Engineer: The target is mammalian ependymin-related protein 1, from a mollusc: MKYLLLALTVTAVAGQLPLPCTSPRQFESRFARFDREKNFQEFAKVSYDEDQKRVREIEEVAIGSTKDYYDVLYLHNIGIEYRFNLRTRKCNVTTISKTFIPFSVPGFAKFAGQGNIGVAGFTNEHVDIQLFEGKTPEGHPLFISVTSPDCFPVNFGYYSPTVGYDHRNFYDVTVGIRDPNVFIPPSECIQ

The starting design is a 65-residue minibinder: MTDEEFFEKMKKKAEEIAEKYGYDKIEPISGTTINGNFYVTIFIIKYDEDGNFVEAEQLLFRKRR

This is the structural model for those sequences.
């Protein structure tokens, strides 16, 4: 009984499987990440722009009892990551070596199931979820779950030998980017 | 029921689940409206005696119109 209810059942008729829905290509949200083996948890606010391959994350990262706070900007089109530590006020500017991996349903994704997320026995408050499977541009397994019918991201994950397992749980999703200036690096990162 | 009443109802359900299954924390908790539908997201998180992360579950609820 370590895990609370997540019911996912596959019900499909051949030739009538749901096609990938169109998830937002620009959104803002929060997400959570957990990794027991690394004693790691992260809570973040994200601004995501798939068309220009830009991601801004304001991160609270915990490893054990130690917390740190980062303002991170990924500009994949120029290959640069700005990582500003909000506690120390120091910025690391590095080259992005990884291919951009979209937080969206890939067009070639396969429907892998549908279900709901909620409390067993209290069905009036459940949320219908569709799960899609695909591959990263480098050919590594990925999955994404989305709300149905709204097609908003809920869970996203992939595995690669260099990154390991990266699993994100999205919430507070809003479509679009409210302030495009979120993609300008902090002044501490310029110079 | 109002979005605020639904939020508090789902928070109470999460507290009951956390107590039943031995979870220590029910945060983050957030309410948001997407396409006219009000959603509540709650994480229930378990830590060991030293404060190390053990496990978490995401609870997601939608208010019916």
């Amino acid at each position: 009984m370590k895990y609370l209810l997540l019911a996912l059942t596959v019900t499909a008729v051949a030739g009538q499987l749901p096609l990938p829905c169109t998830s937002p290509r620009q959104f803002e949200s929060r997400f959570a990440r957990f990794d027991r083996e690394k004693n790691f948890q992260e809570f973040a606010k994200v601004s995501y722009d798939e068309d220009q391959k830009r991601v801004r994350e304001i991160e609270e990262v915990a490893i054990g009892s130690t917390k740190d706070y980062y303002d991170v900007l990924y500009l994949h089109n120029i290959g640069i990551e700005y990582r500003f530590n909000l506690r120390t006020r120091k910025c690391n500017v590095t080259t992005i070596s990884k291919t951009f991996i979209p937080f969206s349903v890939p067009g070639f994704a396969k429907f892998a199931g549908q279900g709901n997320i909620g409390v067993a026995g209290f069905t009036n408050e459940h949320v219908d979820i569709q799960l899609f499977e695909g591959k990263t541009p480098e050919g590594h397994p990925l999955f994404i779950s989305v709300t149905s019918p709204d097609c908003f991201p809920v869970n996203f994950g992939y595995y690669s030998p260099t990154v390991g397992y990266d699993h994100r749980n999205f919430y507070d999703v809003t479509v679009g980017i409210r302030d495009p200036n979120v993609f300008i690096p902090p002044s501490e990162c310029i110079q | 029921m109002t979005d605020e009443e639904f939020f508090e109802k789902m928070k109470k359900k999460a507290e009951e689940i956390a107590e039943k299954y031995g979870y220590d924390k029910i945060e983050p908790i957030s309410g948001t409206t997407i396409n006219g539908n009000f959603y509540v997201t709650i994480f229930i998180i378990k830590y060991d005696e030293d404060g190390n992360f053990v496990e978490a579950e995401q609870l997601l609820f939608r208010k019916r119109r």

Where do they meet?

Analyst: The structures and binding effects here are all computed, not measured. The binder's sheet lies across target Phe34, Phe43 and Tyr171 and reaches Ile117, Val127 and Phe152. Target Gln41, Asp150 and Asp172 offer hydrogen bonds, while Phe122 and Glu125 meet the binder's helix.

Engineer: The first trial is G31K, in the first strand, where glycine only grazes target Asp172. What happens?

Analyst: Predicted affinity is higher, so G31K enters the parent sequence, the best design so far. Lysine also just grazes Asp172, so its own contacts don't explain the gain. Elsewhere, binder Asn37 gains a hydrogen bond to target Asp150.

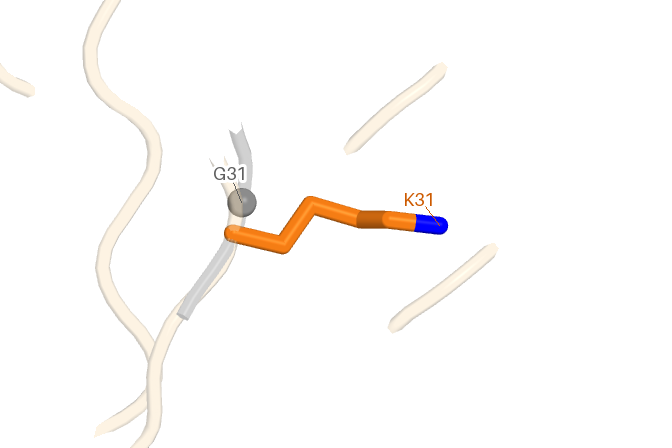
G31K is shown with the old residue gray and the new orange; target residues, blue in close-ups, are too distant to appear here. Throughout, dashed lines are the polar contacts of just the one model drawn; the description keeps to bonds found in a majority of the models.

Engineer: What about I17A+I45R? Helix residue Ile17 rests against target Phe122, and Ile45, in the second strand, against target Phe34.

Analyst: The pair outperforms the parent sequence in silico and is kept. Ala17 has no lasting contact, while Arg45 retains Phe34, reaches target Phe43 and hydrogen-bonds to Gln41. Its long stem and polar tip may suit this mixed surface, though either substitution could be responsible.

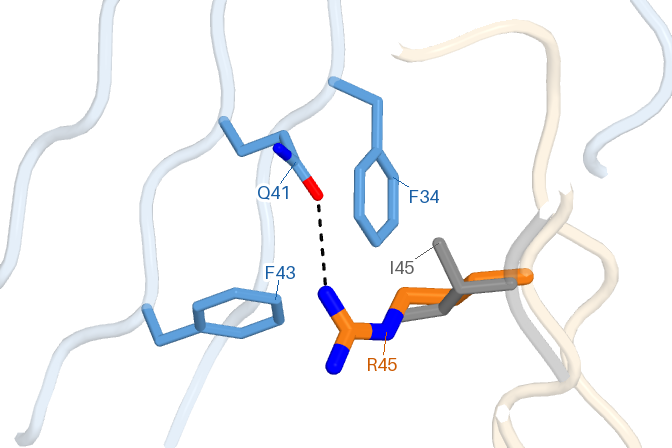
I45R is shown with target Phe34, Gln41 and Phe43.

Engineer: And F6R+N52L? Phe6 in the helix touches target Glu125, and loop residue Asn52 hydrogen-bonds to target Asn39.

Analyst: Computed binding goes down sharply, and neither is retained. Arg6 forms a salt bridge with Glu125, but binder Lys9 and Lys13 lose theirs, suggesting competition. Leu52 touches target Asn39 and Gly64, but its side chain cannot hydrogen-bond.

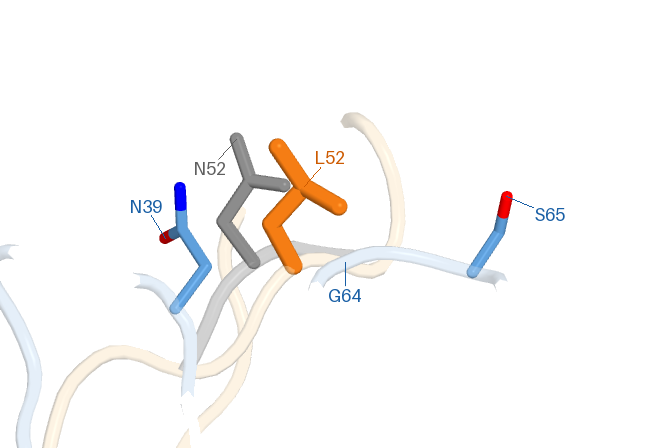
N52L is shown with target Asn39, Gly64 and Ser65.

Engineer: Next is Y47Q+F53T. Strand residue Tyr47 hydrogen-bonds to target Gln41. Loop residue Phe53 touches target Phe34, Arg36 and Gln41, and its backbone bonds to Asn39.

Analyst: This design is superior by the score, and both carry forward. Gln47 makes no stable contact, but Thr53 keeps Phe34 and bonds to Gln41 through backbone and side chain. The small polar residue may take over the tyrosine's role. Binder Ser30 and Thr32 also gain hydrogen bonds to the target backbone.

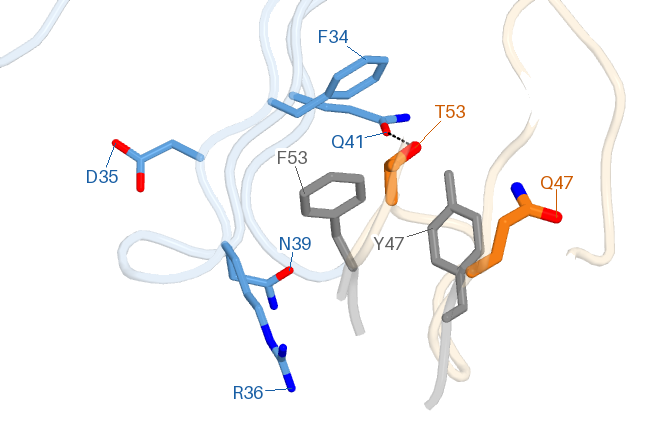
Y47Q+F53T is shown with target Phe34, Arg36, Asn39 and Gln41.

Engineer: How does L60M+R64K fare? Leu60, in the third strand, contacts target Ile117 and Val127. Arg64, near the chain's end, skims target Thr123, Asn124 and His126.

Analyst: Computed binding goes up, and both join the parent sequence. Met60 keeps leucine's partners and adds target Thr147 and Phe152, while Lys64 merely brushes Asn124. Flexible methionine plausibly fills this largely nonpolar patch better, although its effect isn't isolated.

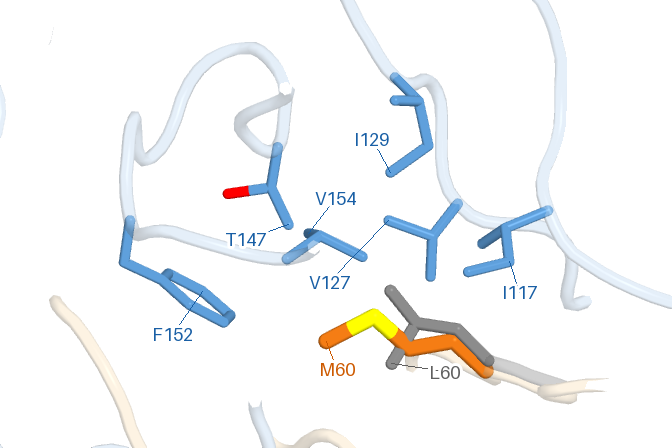
L60M is shown with target Ile117, Val127, Thr147 and Phe152.

Engineer: What does T32W do? Thr32, in the first strand, hydrogen-bonds to the backbone of target Val173.

Analyst: It underperforms in silico, so threonine stays. Tryptophan lies against target Tyr171, Asp172 and Val173, but the hydrogen bond disappears, as do those from binder Ser30 and Asn35. Extra surface apparently fails to repay the lost polar contacts.

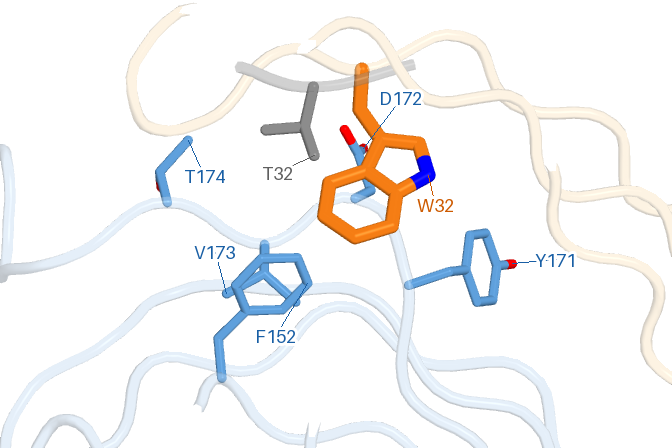
T32W is shown with target Tyr171, Asp172 and Val173.

Engineer: And P28V+T32R? Loop residue Pro28 sits against target Phe43 and Tyr171, and Thr32 has that bond to Val173.

Analyst: Predicted affinity is much lower, and the pair is dropped. No reliable bound arrangement emerges, so contacts can't explain it. Losing proline's rigidity or threonine's hydroxyl could contribute.

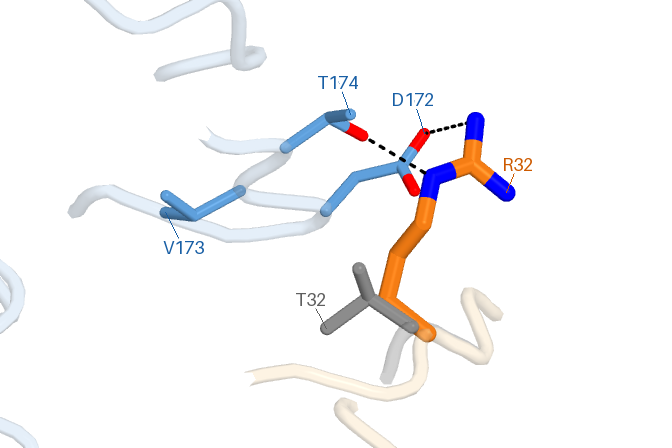
T32R is shown with target Asp172, Val173 and Thr174.

Engineer: Then comes A17W+T32I. Ala17 lightly touches target Val119, and Thr32 again starts with its hydrogen bond.

Analyst: The result is far inferior by the score and isn't kept. Trp17 leans on Val119 and Ile32 on target Asp172. Isoleucine branches like threonine but lacks the hydroxyl, and binder Ser30 loses its bond too. That may loosen the strand, though the bulky tryptophan could share the blame.

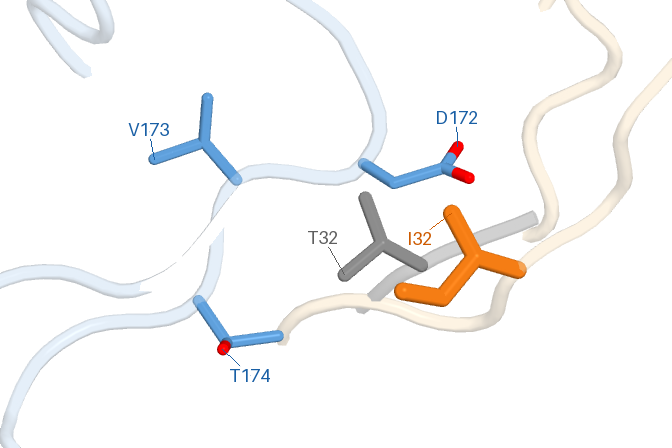
T32I is shown with target Asp172, Val173 and Thr174.

Engineer: What about Y39K+D50L? Tyr39, in the second strand, touches target Val127 and Phe152 and hydrogen-bonds to Asp150. Loop residue Asp50 meets target Gly64 and Ser65.

Analyst: Computed binding goes down steeply, leaving the parent sequence unchanged. The binder can't be placed with confidence. Lysine might complement Asp150's charge but probably cannot replace the aromatic ring's packing, and D50L may also matter.

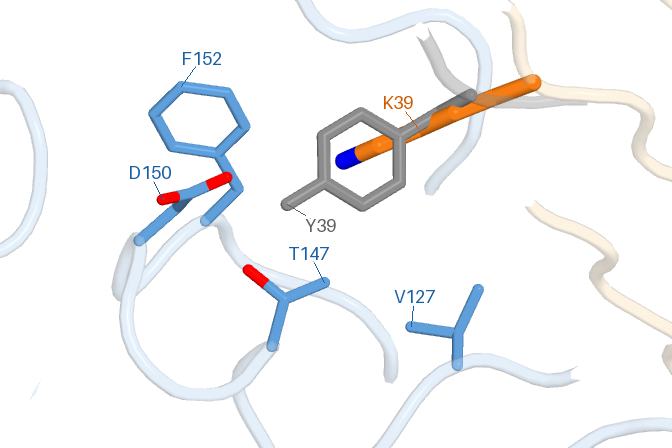
Y39K is shown with target Val127, Thr147, Asp150 and Phe152.

Engineer: And S30A+D50E? Ser30, in the first strand, contacts target Tyr171 and bonds to Asp172's backbone. Asp50 still lies by target Gly64 and Ser65.

Analyst: Predicted affinity is lower, so neither stays. Ala30 preserves the packing without the hydrogen bond, and the longer Glu50 finds no steady partner. Either loss could account for the decline.

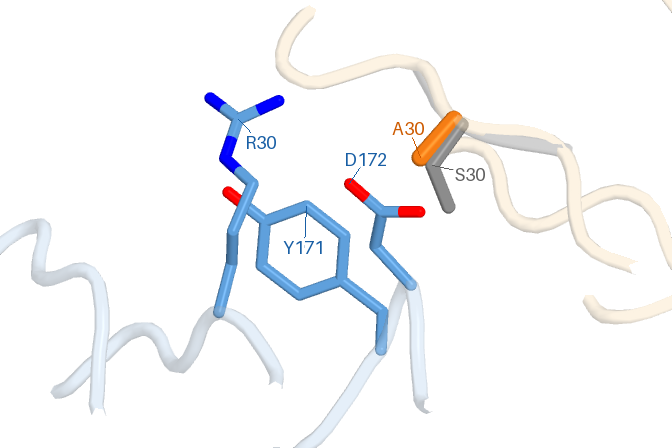
S30A is shown with target Arg30, Tyr171 and Asp172.

Engineer: What of S30I alone, replacing the same serine beside target Tyr171 and Asp172?

Analyst: It underperforms badly in silico and is discarded, with no dependable placement of the binder. Like alanine, isoleucine has no hydroxyl, and its bulk may also crowd a close approach to the target backbone.

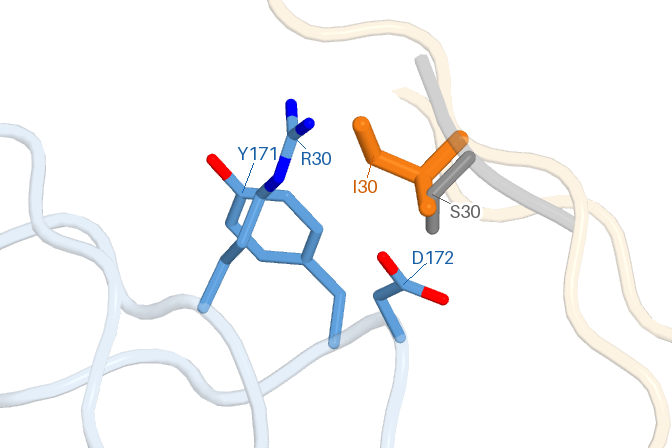
S30I is shown with target Arg30, Tyr171 and Asp172.

Engineer: Next is K13R+P28T. Helix residue Lys13 touches target Phe122 and forms a salt bridge with Glu125. Pro28 rests on target Phe43 and Tyr171.

Analyst: By the score it is greatly inferior, and it is set aside. The complex is too uncertain to assign contacts. Arginine preserves the charge, which casts suspicion on losing proline, but this trial can't separate them.

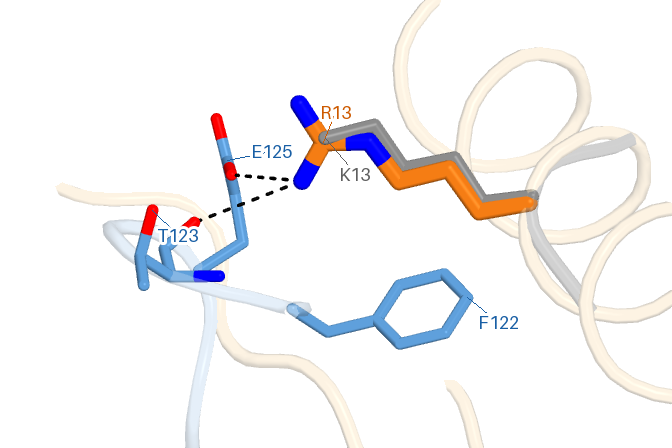
K13R is shown with target Phe122, Thr123 and Glu125.

Engineer: How about K13L+A17S? Lys13 has those same partners, and Ala17 grazes target Val119.

Analyst: Computed binding goes down, and the parent sequence stands. Leu13 contacts target Val119 and Phe122, while Ser17 holds nothing consistently. The added nonpolar contact may not compensate for the missing salt bridge.

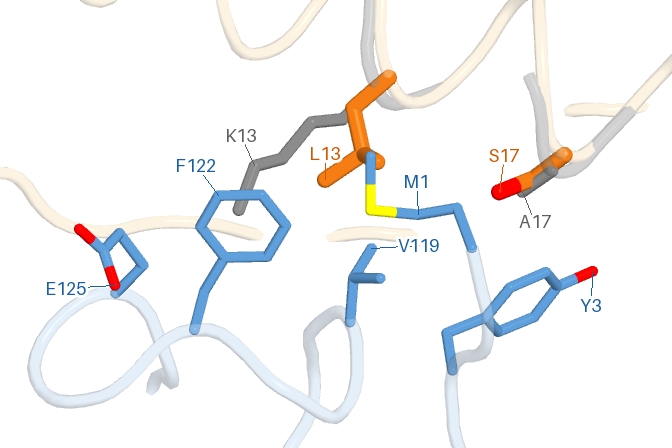
K13L+A17S is shown with target Val119, Phe122 and Glu125.

Engineer: And R45M+G51I? Arg45 now lies against only target Phe34, and loop residue Gly51 brushes target Gln41.

Analyst: This pair underperforms in silico and isn't adopted. Met45 touches target Phe34 and Phe43, and Ile51 reaches target Asn39, but binder Asp50 loses its contacts. Replacing a flexible glycine may reshape that loop, though methionine's part is unresolved.

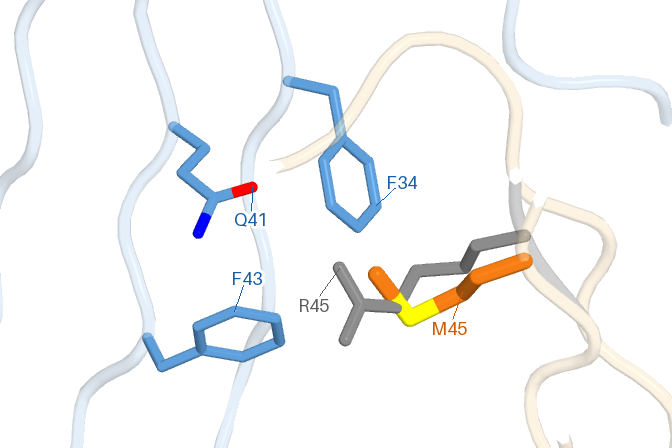
R45M is shown with target Phe34, Gln41 and Phe43.

Engineer: What happens with Y21F+P28Y? Tyr21 in the helix contacts target Val119, and Pro28 contacts target Phe43 and Tyr171.

Analyst: Predicted affinity is far lower, and both are dropped. There is no trustworthy bound structure to interpret. Every trial replacing Pro28 ends this way, suggesting that its compact, rigid ring matters, although each includes another substitution.

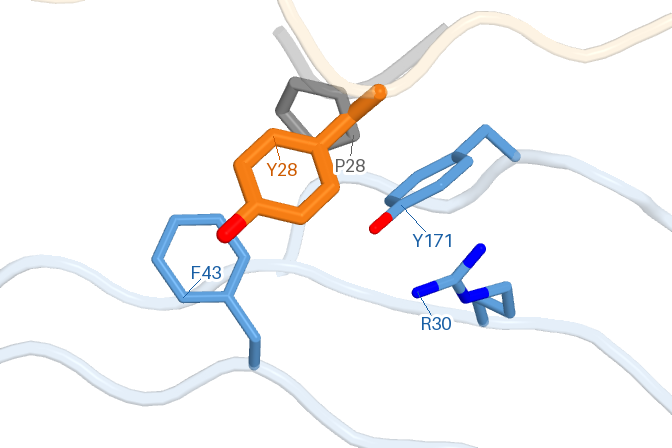
P28Y is shown with target Arg30, Phe43 and Tyr171.

Engineer: Which design is best overall?

Analyst: The one carrying G31K+I17A+I45R+Y47Q+F53T+L60M+R64K. It far outperforms the start in silico, and its interface is confidently predicted: MTDEEFFEKMKKKAEEAAEKYGYDKIEPISKTTINGNFYVTIFIRKQDEDGNTVEAEQLMFRKKR

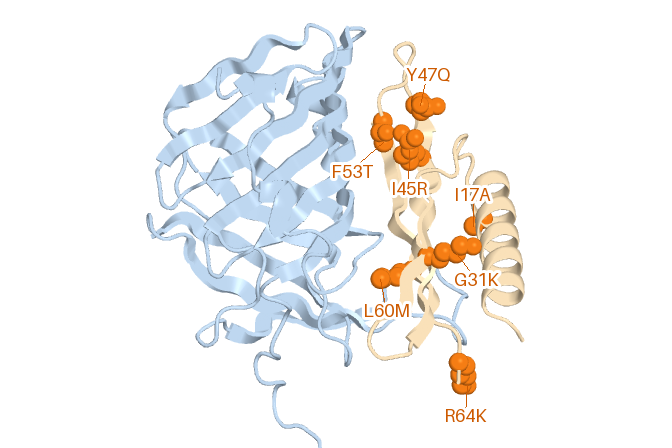
The whole final complex shows the target in pale blue and the binder in pale orange, with side chains that differ from the start as orange spheres.

Engineer: So what does this target want from a binder?

Analyst: The predictions favor small hydroxyl-bearing residues at binder positions 30 and 32, bonding to the backbone of target Asp172 and Val173. From paired substitutions, and so less certainly, they favor Pro28 against target Phe43 and Tyr171, aromatic Tyr39 bonding to target Asp150, flexible Met60 between target Ile117 and Phe152, and polar Thr53 at target Gln41. The same caution applies to Arg45 over target Phe34 and positively charged Lys13 beside target Glu125. Binder Phe43, Gln58 and Arg62 also carry the modelled interface but are untested.

The predictions argue against bulk at positions 30 and 32 and, more tentatively, against replacing Pro28 or putting branched nonpolar side chains at loop positions 50 to 52. On this surface, they generally favor keeping a hydrogen bond or salt bridge over trading it for more packing.